# Pairing a minibinder with the strand of a HAD domain

A beta strand with hydrophobic side chains poses a double chemical problem: its backbone needs hydrogen bond partners, while its side chains need shelter from water. The site on this target, a HAD domain-containing protein from Paraburkholderia, was such a strand, with helices and charged loops nearby. All structures and outcomes here were computed, with nothing measured in a lab.

Target sequence: MRPTDRAVVFLGFDGVLHPVGVPAVDEAFRLIENPDLFVWRRILGRLLAPYPMIRIIVSSDWRRLFDDATLIRLLAPLATRFVGVVERAKRMGSAG

Starting minibinder, 74 residues: MSKEEELLKKAKAHGKKLKGKSFEEVKEEVEKIMDELGVDTVIAITKDGEDDYYVFPLKSQKDAEDFVEVIESL

Predicted complex (target, then binder):
Amino acid sequence: MRPTDRAVVFLGFDGVLHPVGVPAVDEAFRLIENPDLFVWRRILGRLLAPYPMIRIIVSSDWRRLFDDATLIRLLAPLATRFVGVVERAKRMGSAG
Amino acid sequence: MSKEEELLKKAKAHGKKLKGKSFEEVKEEVEKIMDELGVDTVIAITKDGEDDYYVFPLKSQKDAEDFVEVIESL
Repeated sequence: MRPTDRAVVFLGFDGVLHPVGVPAVDEAFRLIENPDLFVWRRILGRLLAPYPMIRIIVSSDWRRLFDDATLIRLLAPLATRFVGVVERAKRMGSAG
Repeated sequence: MSKEEELLKKAKAHGKKLKGKSFEEVKEEVEKIMDELGVDTVIAITKDGEDDYYVFPLKSQKDAEDFVEVIESL
């Protein structure tokens, strides 16, 4: 993919992929299973499907709780669009 | 003017400062735009061969649905 494909979603999670205030972590800050989390993820995936060039940069505060591998997994049908987070990463793709 | 046309026009205005910027510059400018608009989520879109950016602030599910209607109208 070329760098000139600049259709980018700066994606927040809370209020976009699920309602604000949905419990997401336990007292140890580990992701809990909650059926209300990511309830709108499939809808967004379906809406973007005609536009495969659209990439995603995660802007959510969740990027401070979870590593890139976890964020990619949480994106599910959107995972192949992931290109980074809004924060300084030491190296692109180093965790992978 | 239709609802979709109005939203697209606003989105272009929000993205005016992003015209011609590199990917890294857009990241920094979008954070400023989010702060100015009081949102923590935006969708920034540009097409190959164009320098213009369209920035859609999202604060609710309705905003996301409106974005989809705009994209489908293009």

The binder's strand paired with the target's, Val42 bonding to target Phe10 and Ala44 to target Val8. Its second helix covered target Phe10 and Ile57, and its third met target Trp40, Leu47 and Tyr51. Each design was built on the best one so far, the baseline, and compared with it.

## The strand and its flanking helices

With Phe23Met and Ile43Lys in place, predicted binding was weaker than for the starting baseline. Phe23 had rested against target Val8 and Ile57, and binder Ile43 against target Val9, but the variant could not be placed reliably. Burying a lysine charge may have been costly, though so may losing the aromatic ring.

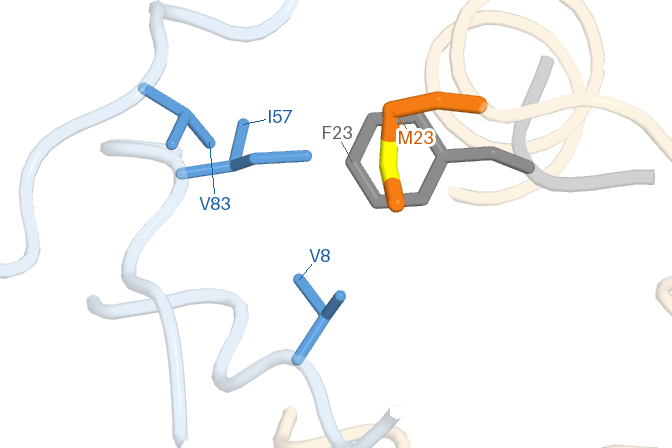
Phe23Met near target Val8, Ile57 and Val83, with the old side chain gray, the new one orange and target residues blue. Here and below, any dashes link polar atoms that lie close in one sampled model; the text goes by what most predictions agree on, which may be fewer bonds.

Asp48Ile was predicted to be affinity-neutral and was not kept. The loop aspartate had hydrogen-bonded to target Thr4 while sitting near the like charge of target Asp5. Isoleucine still touched Thr4, so losing the bond and relieving the repulsion may have roughly cancelled out.

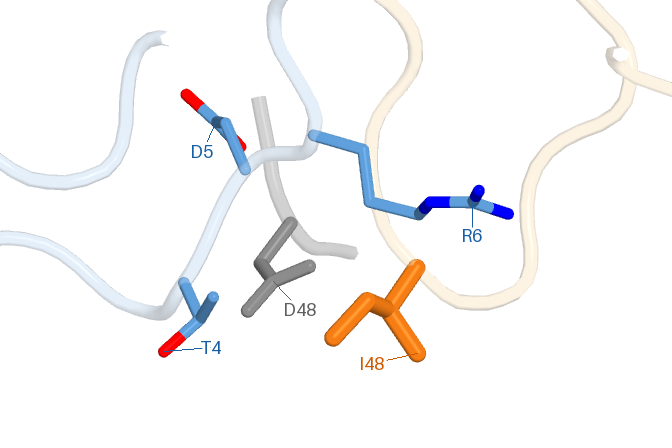
Asp48Ile beside target Thr4, Asp5 and Arg6.

Val68Leu sent predicted binding up and entered the baseline. From the third helix, valine had touched target Leu47, whereas leucine reached target Leu48 too, probably filling this hydrophobic patch better. Elsewhere, binder Thr46 gained a backbone hydrogen bond with target Arg6, and Ile71 left target Tyr51.

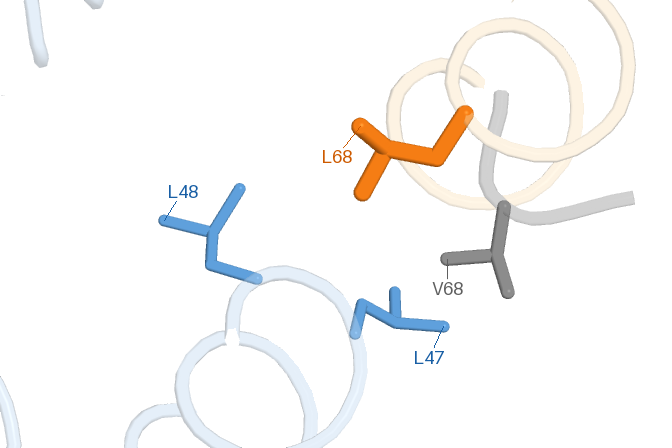
Val68Leu with target Leu47 and Leu48.

Adding Ala44Tyr and Lys47Met was expected to weaken binding. Tyrosine kept the backbone bond to target Val8 and reached target Phe10, while methionine settled against target Pro3, which lysine had only grazed. However, binder Thr46 lost its hold on target Arg6, suggesting that the new packing came at the expense of strand pairing.

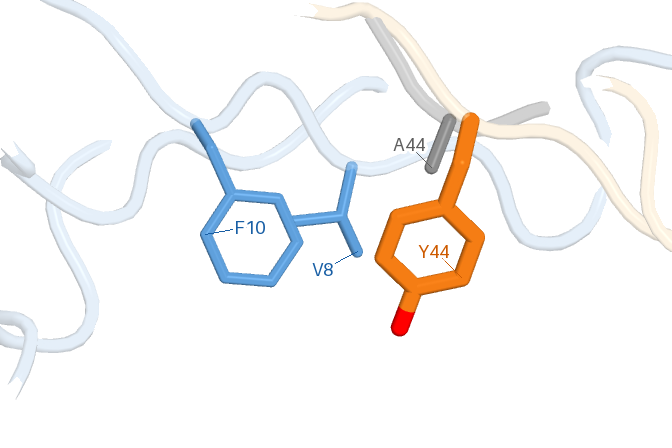
Ala44Tyr with target Val8 and Phe10.

The binder bearing Thr41Val and Ile45Glu was predicted to underperform the baseline. In the strand, Thr41 had touched target Leu11 and bonded to the backbone of target Gly12, while Ile45 lay against target Thr4 and Ala7. No dependable arrangement emerged, and either the missing hydroxyl or the new charge could have been responsible.

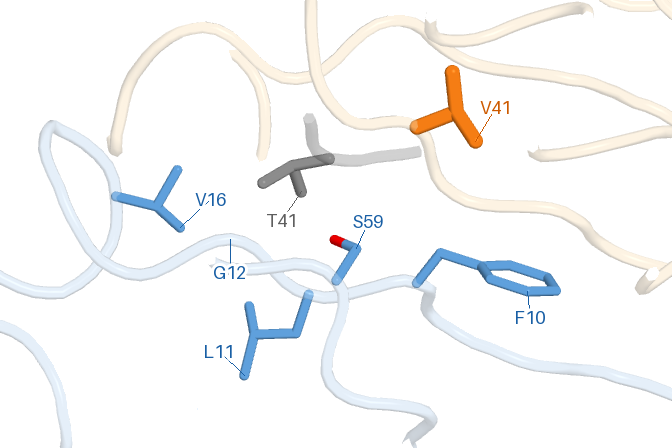
Thr41Val laid onto the earlier design's pose, near target Leu11, Gly12 and Val16.

With Ala64Gln in place, modelled binding was weaker than the baseline's. This third-helix alanine had only brushed target Leu47, yet glutamine left the binder's position uncertain. Perhaps there was too little room for a longer, polar side chain.

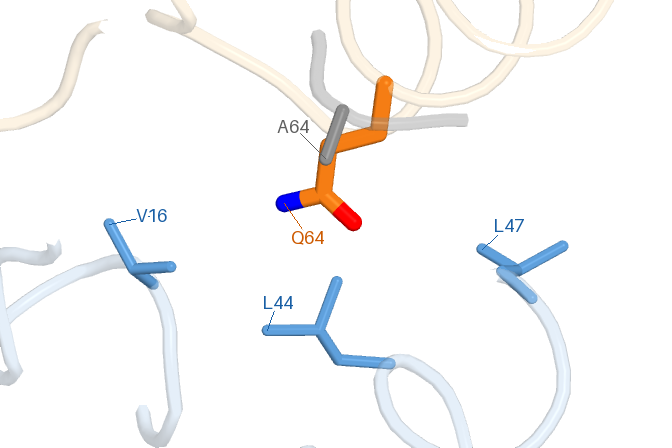
Ala64Gln near target Val16, Leu44 and Leu47.

## The entrance to the strand

Thr41Gln was computed to be strongly affinity-reducing. Threonine's contacts with target Leu11 and Gly12 gave way to a complex with no trustworthy geometry. Glutamine can also form hydrogen bonds, but its amide sits farther from the backbone and may have suited the nonpolar surroundings poorly.

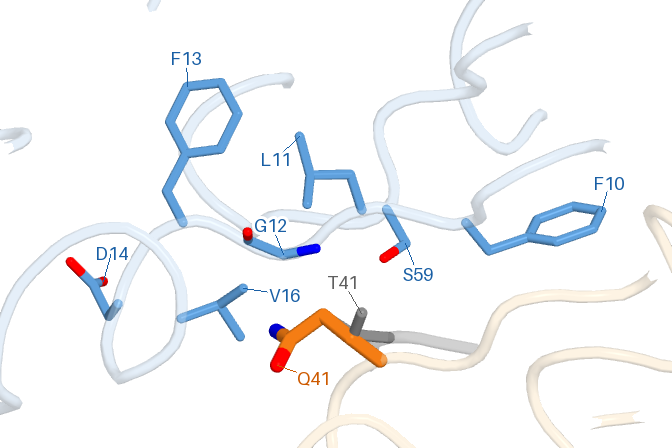
Thr41Gln among target Phe10, Leu11, Gly12 and Val16.

Asp40Pro, in the loop before the binder's strand, brought predicted binding down. The aspartate's backbone had hydrogen-bonded to target Gly12 and Ser59, and the variant found no convincing placement. Proline lacks an amide hydrogen and restricts the backbone, either of which could have disturbed those bonds.

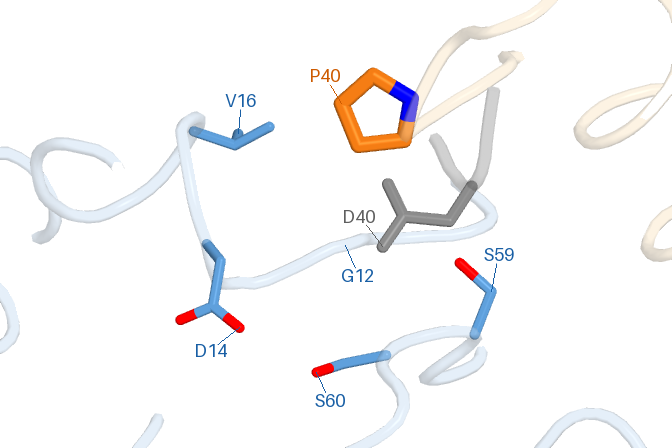
Asp40Pro near target Gly12, Asp14 and Ser59.

Adding Val30Asn and Asp40Tyr was expected to make binding far weaker. Val30 had packed against target Phe10 from the second helix, and Asp40 had bonded to target Gly12 and Ser59; the new contacts could not be read with confidence. A polar amide beside the phenyl ring and a bulky ring in the loop were both plausible causes.

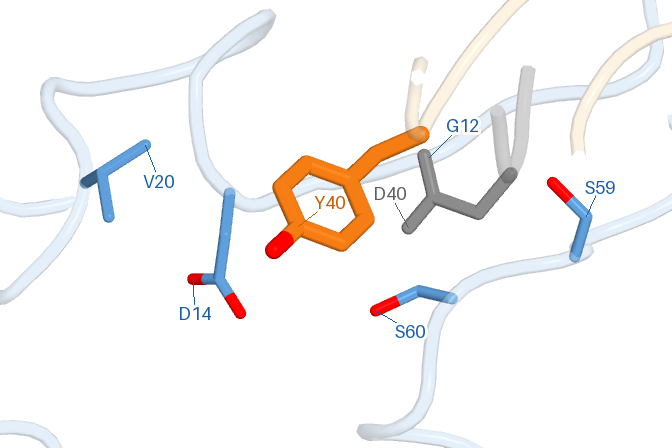
Asp40Tyr near target Gly12, Asp14 and Ser59.

## Acidic residues on the helices

The binder bearing Glu31Lys fell short of the baseline in predicted binding. Glutamate had leaned on target Val86, whereas lysine made no lasting contact, and the backbone bond between binder Thr46 and target Arg6 disappeared. Nearby target arginines may have made a positive charge unwelcome.

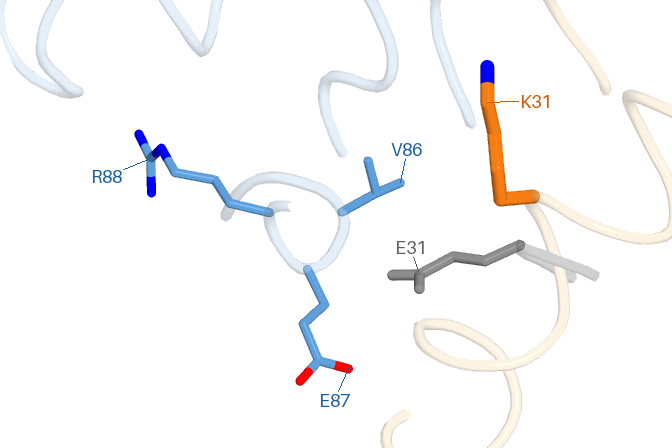
Glu31Lys with target Val86, Glu87 and Arg88.

With Glu65Asn in place, computed binding was far weaker. Glu65 had lain against target Leu47, and the variant had no well-defined docking. Asparagine is shorter and less suited to a helix, but that contact alone hardly explained so large a drop.

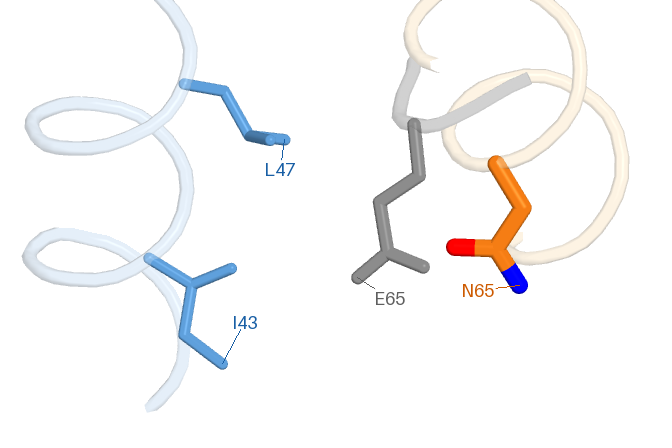
Glu65Asn laid onto the earlier design's pose, beside target Ile43 and Leu47.

## Side chains along and around the paired strands

Thr46Trp was predicted to be affinity-enhancing and was carried forward. Like threonine, tryptophan packed against target Arg6 and bonded to its backbone. The gains appeared next door, where binder Lys47 formed a salt bridge with target Asp5 and Ile45 reached target Met1. The large ring may have steadied this end of the strand.

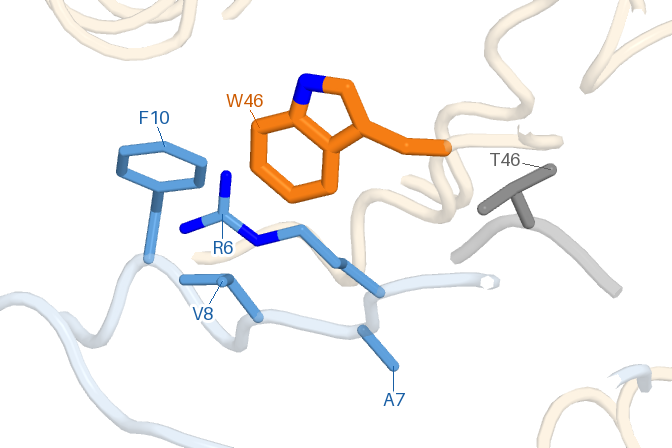
Thr46Trp with target Arg6, Ala7 and Val8.

Ala44Leu and Ile71Phe together raised predicted binding, and both joined the baseline. Leucine kept alanine's contacts with target Val8 and Phe10. On the third helix, Ile71 had touched target Met1, whereas phenylalanine met target Ala7, Tyr51, Met53 and Ile54. More hydrophobic burial probably outweighed binder Asp48 parting from target Thr4, though neither substitution could be credited alone.

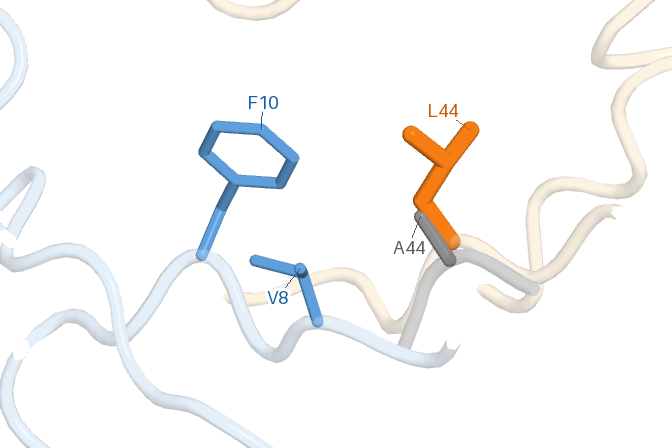
Ala44Leu with target Val8 and Phe10.

Adding Asp35Asn was expected to leave binding about the same, and the baseline stood. Neither side chain made steady contact with the target from this second-helix position, which likely explained why the charge mattered little.

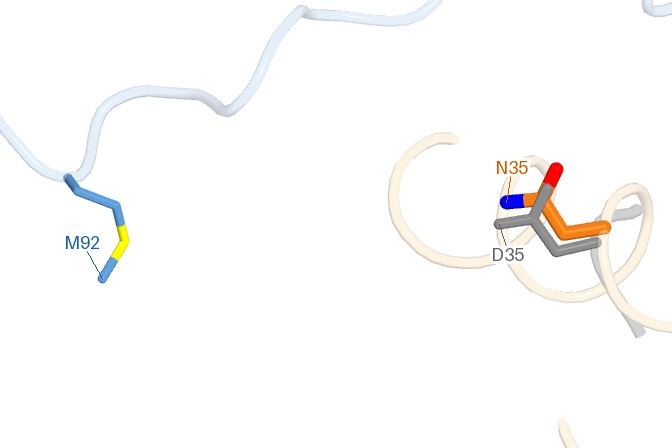
Asp35Asn shown with target Met92.

The binder bearing Leu44Pro and Gln61Asn was predicted to underperform the baseline by a wide margin. Proline still touched target Phe10 but lost the backbone bond to target Val8, and binder Trp46 lost its own to target Arg6. Gln61 had packed against target Ile43, which asparagine only skimmed. Broken strand pairing was the likelier cause, although the shorter amide may have contributed.

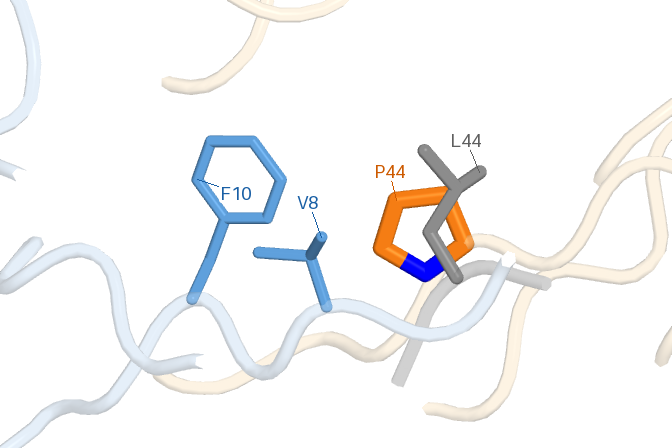
Leu44Pro with target Val8 and Phe10.

With Thr41Leu and Glu72Asn in place, modelled binding was stronger, and this design became the baseline. Leucine stayed against target Leu11 but gave up threonine's contact with target Val16 and its bond to target Gly12. Asn72, like the glutamate, bonded to target Tyr51. On the second helix, Met34 gained packing with target Phe10 and Ser59, and Lys27 bonded to the backbone of target Val85. The pair may have helped by reseating the binder.

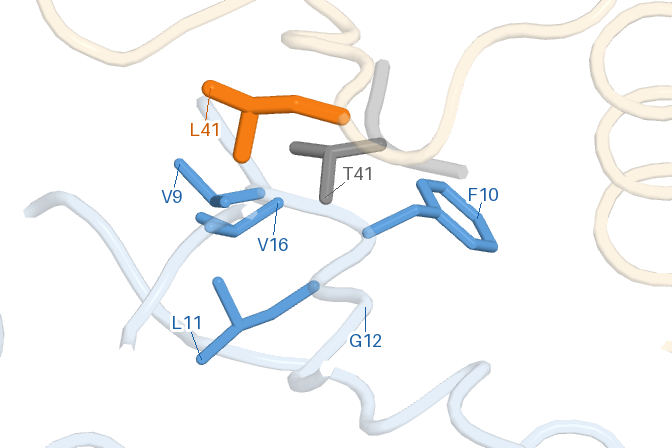
Thr41Leu among target Phe10, Leu11, Gly12 and Val16.

Lys27Trp with Ile45Tyr was computed to be affinity-reducing. Tryptophan preserved lysine's packing against target Phe10 and Ile57 but not its bond to target Val85. Tyrosine bonded to target Asp5, where isoleucine had only grazed target Arg6 and Ala7. Binder Gln61 also lost its bonds to the target backbone, so the polar losses may have outweighed the gains.

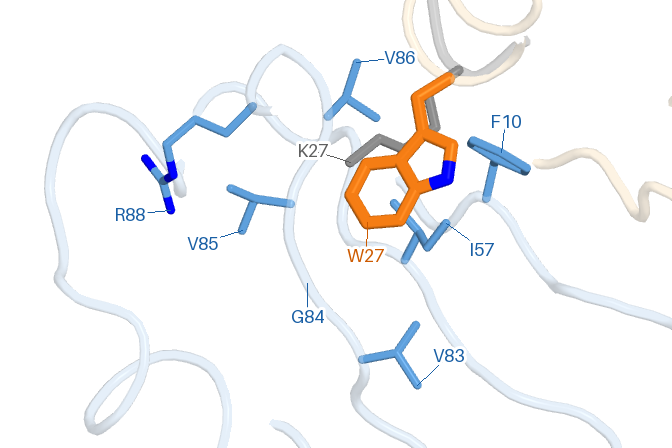
Lys27Trp near target Phe10, Ile57 and Val85.

Asp40Trp sent predicted binding sharply down. Tryptophan kept the backbone bond with target Gly12 and added contact with target Val16. However, binder Val42 stopped packing against target Phe10, and Gln61 lost its bonds to target Val16 and Trp40. The ring seemed to win its contact by displacing more useful ones.

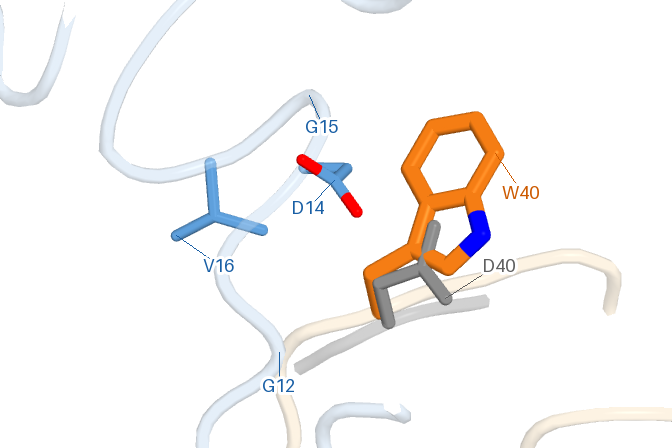
Asp40Trp beside target Gly12, Asp14 and Val16.

Adding Leu44Tyr was expected to make binding far weaker. Leucine had bonded to target Val8 through its backbone and rested on target Phe10, whereas the variant could not be positioned with any certainty. Together with the earlier tyrosine here, this suggested a space too tight or too nonpolar for a phenol ring.

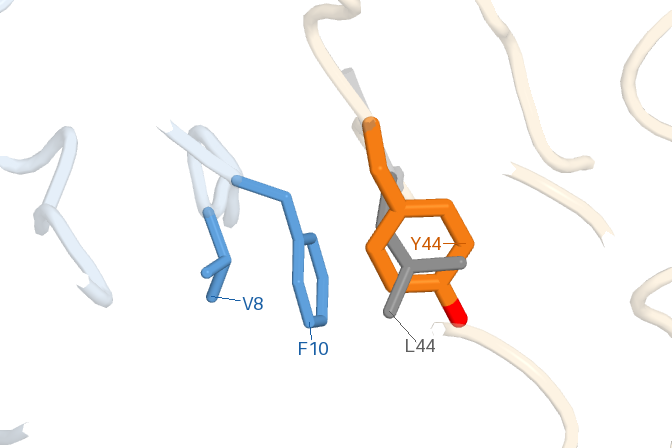
Leu44Tyr with target Val8 and Phe10.

## The interface as a whole

The best design carried Thr41Leu, Ala44Leu, Thr46Trp, Val68Leu, Ile71Phe and Glu72Asn. It was predicted to bind far better than the starting minibinder, with a confidently modelled interface.

Final sequence: MSKEEELLKKAKAHGKKLKGKSFEEVKEEVEKIMDELGVDLVILIWKDGEDDYYVFPLKSQKDAEDFLEVFNSL

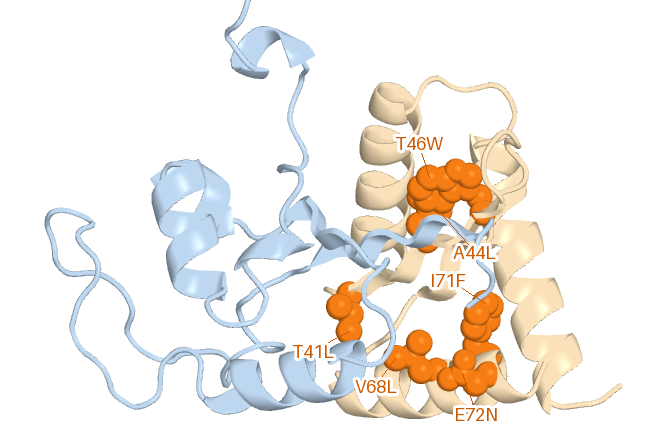
The final complex, with the target pale blue, the binder pale orange and side chains that differ from the start as orange spheres.

The predictions favored an unbroken strand pairing, with the backbones of binder residues 40, 42, 44, 46 and 48 bonded to target Gly12, Phe10, Val8, Arg6 and Thr4 respectively. Along that strand they favored tryptophan at 46 and leucine at 41 and 44, although each leucine arrived with a partner substitution. Target Phe10 was the hub of the packing, covered by binder Lys27, Val30, Met34, Val42 and Leu44.

On the third helix, the preference was for leucine at 68, against target Leu47. Phe71 and Asn72 were less certain, since neither was tested alone and Phe71 ended up touching only target Met1. Polar contacts completed the modelled interface: binder Glu31, Lys47 and Asp48 formed salt bridges with target Arg63, Asp5 and Arg6, while Lys27 and Gln61 bonded to the target backbone.

On the binder, the predictions disfavored proline or aromatic bulk at 40, glutamine at 41 or 64, tyrosine at 44, lysine at 31 and asparagine at 65. Paired substitutions also cast doubt on proline at 44, charges at 43 and 45, and a polar residue at 30. Overall, they favored added hydrophobic bulk only where the strand pairing and the packing around it could accommodate it.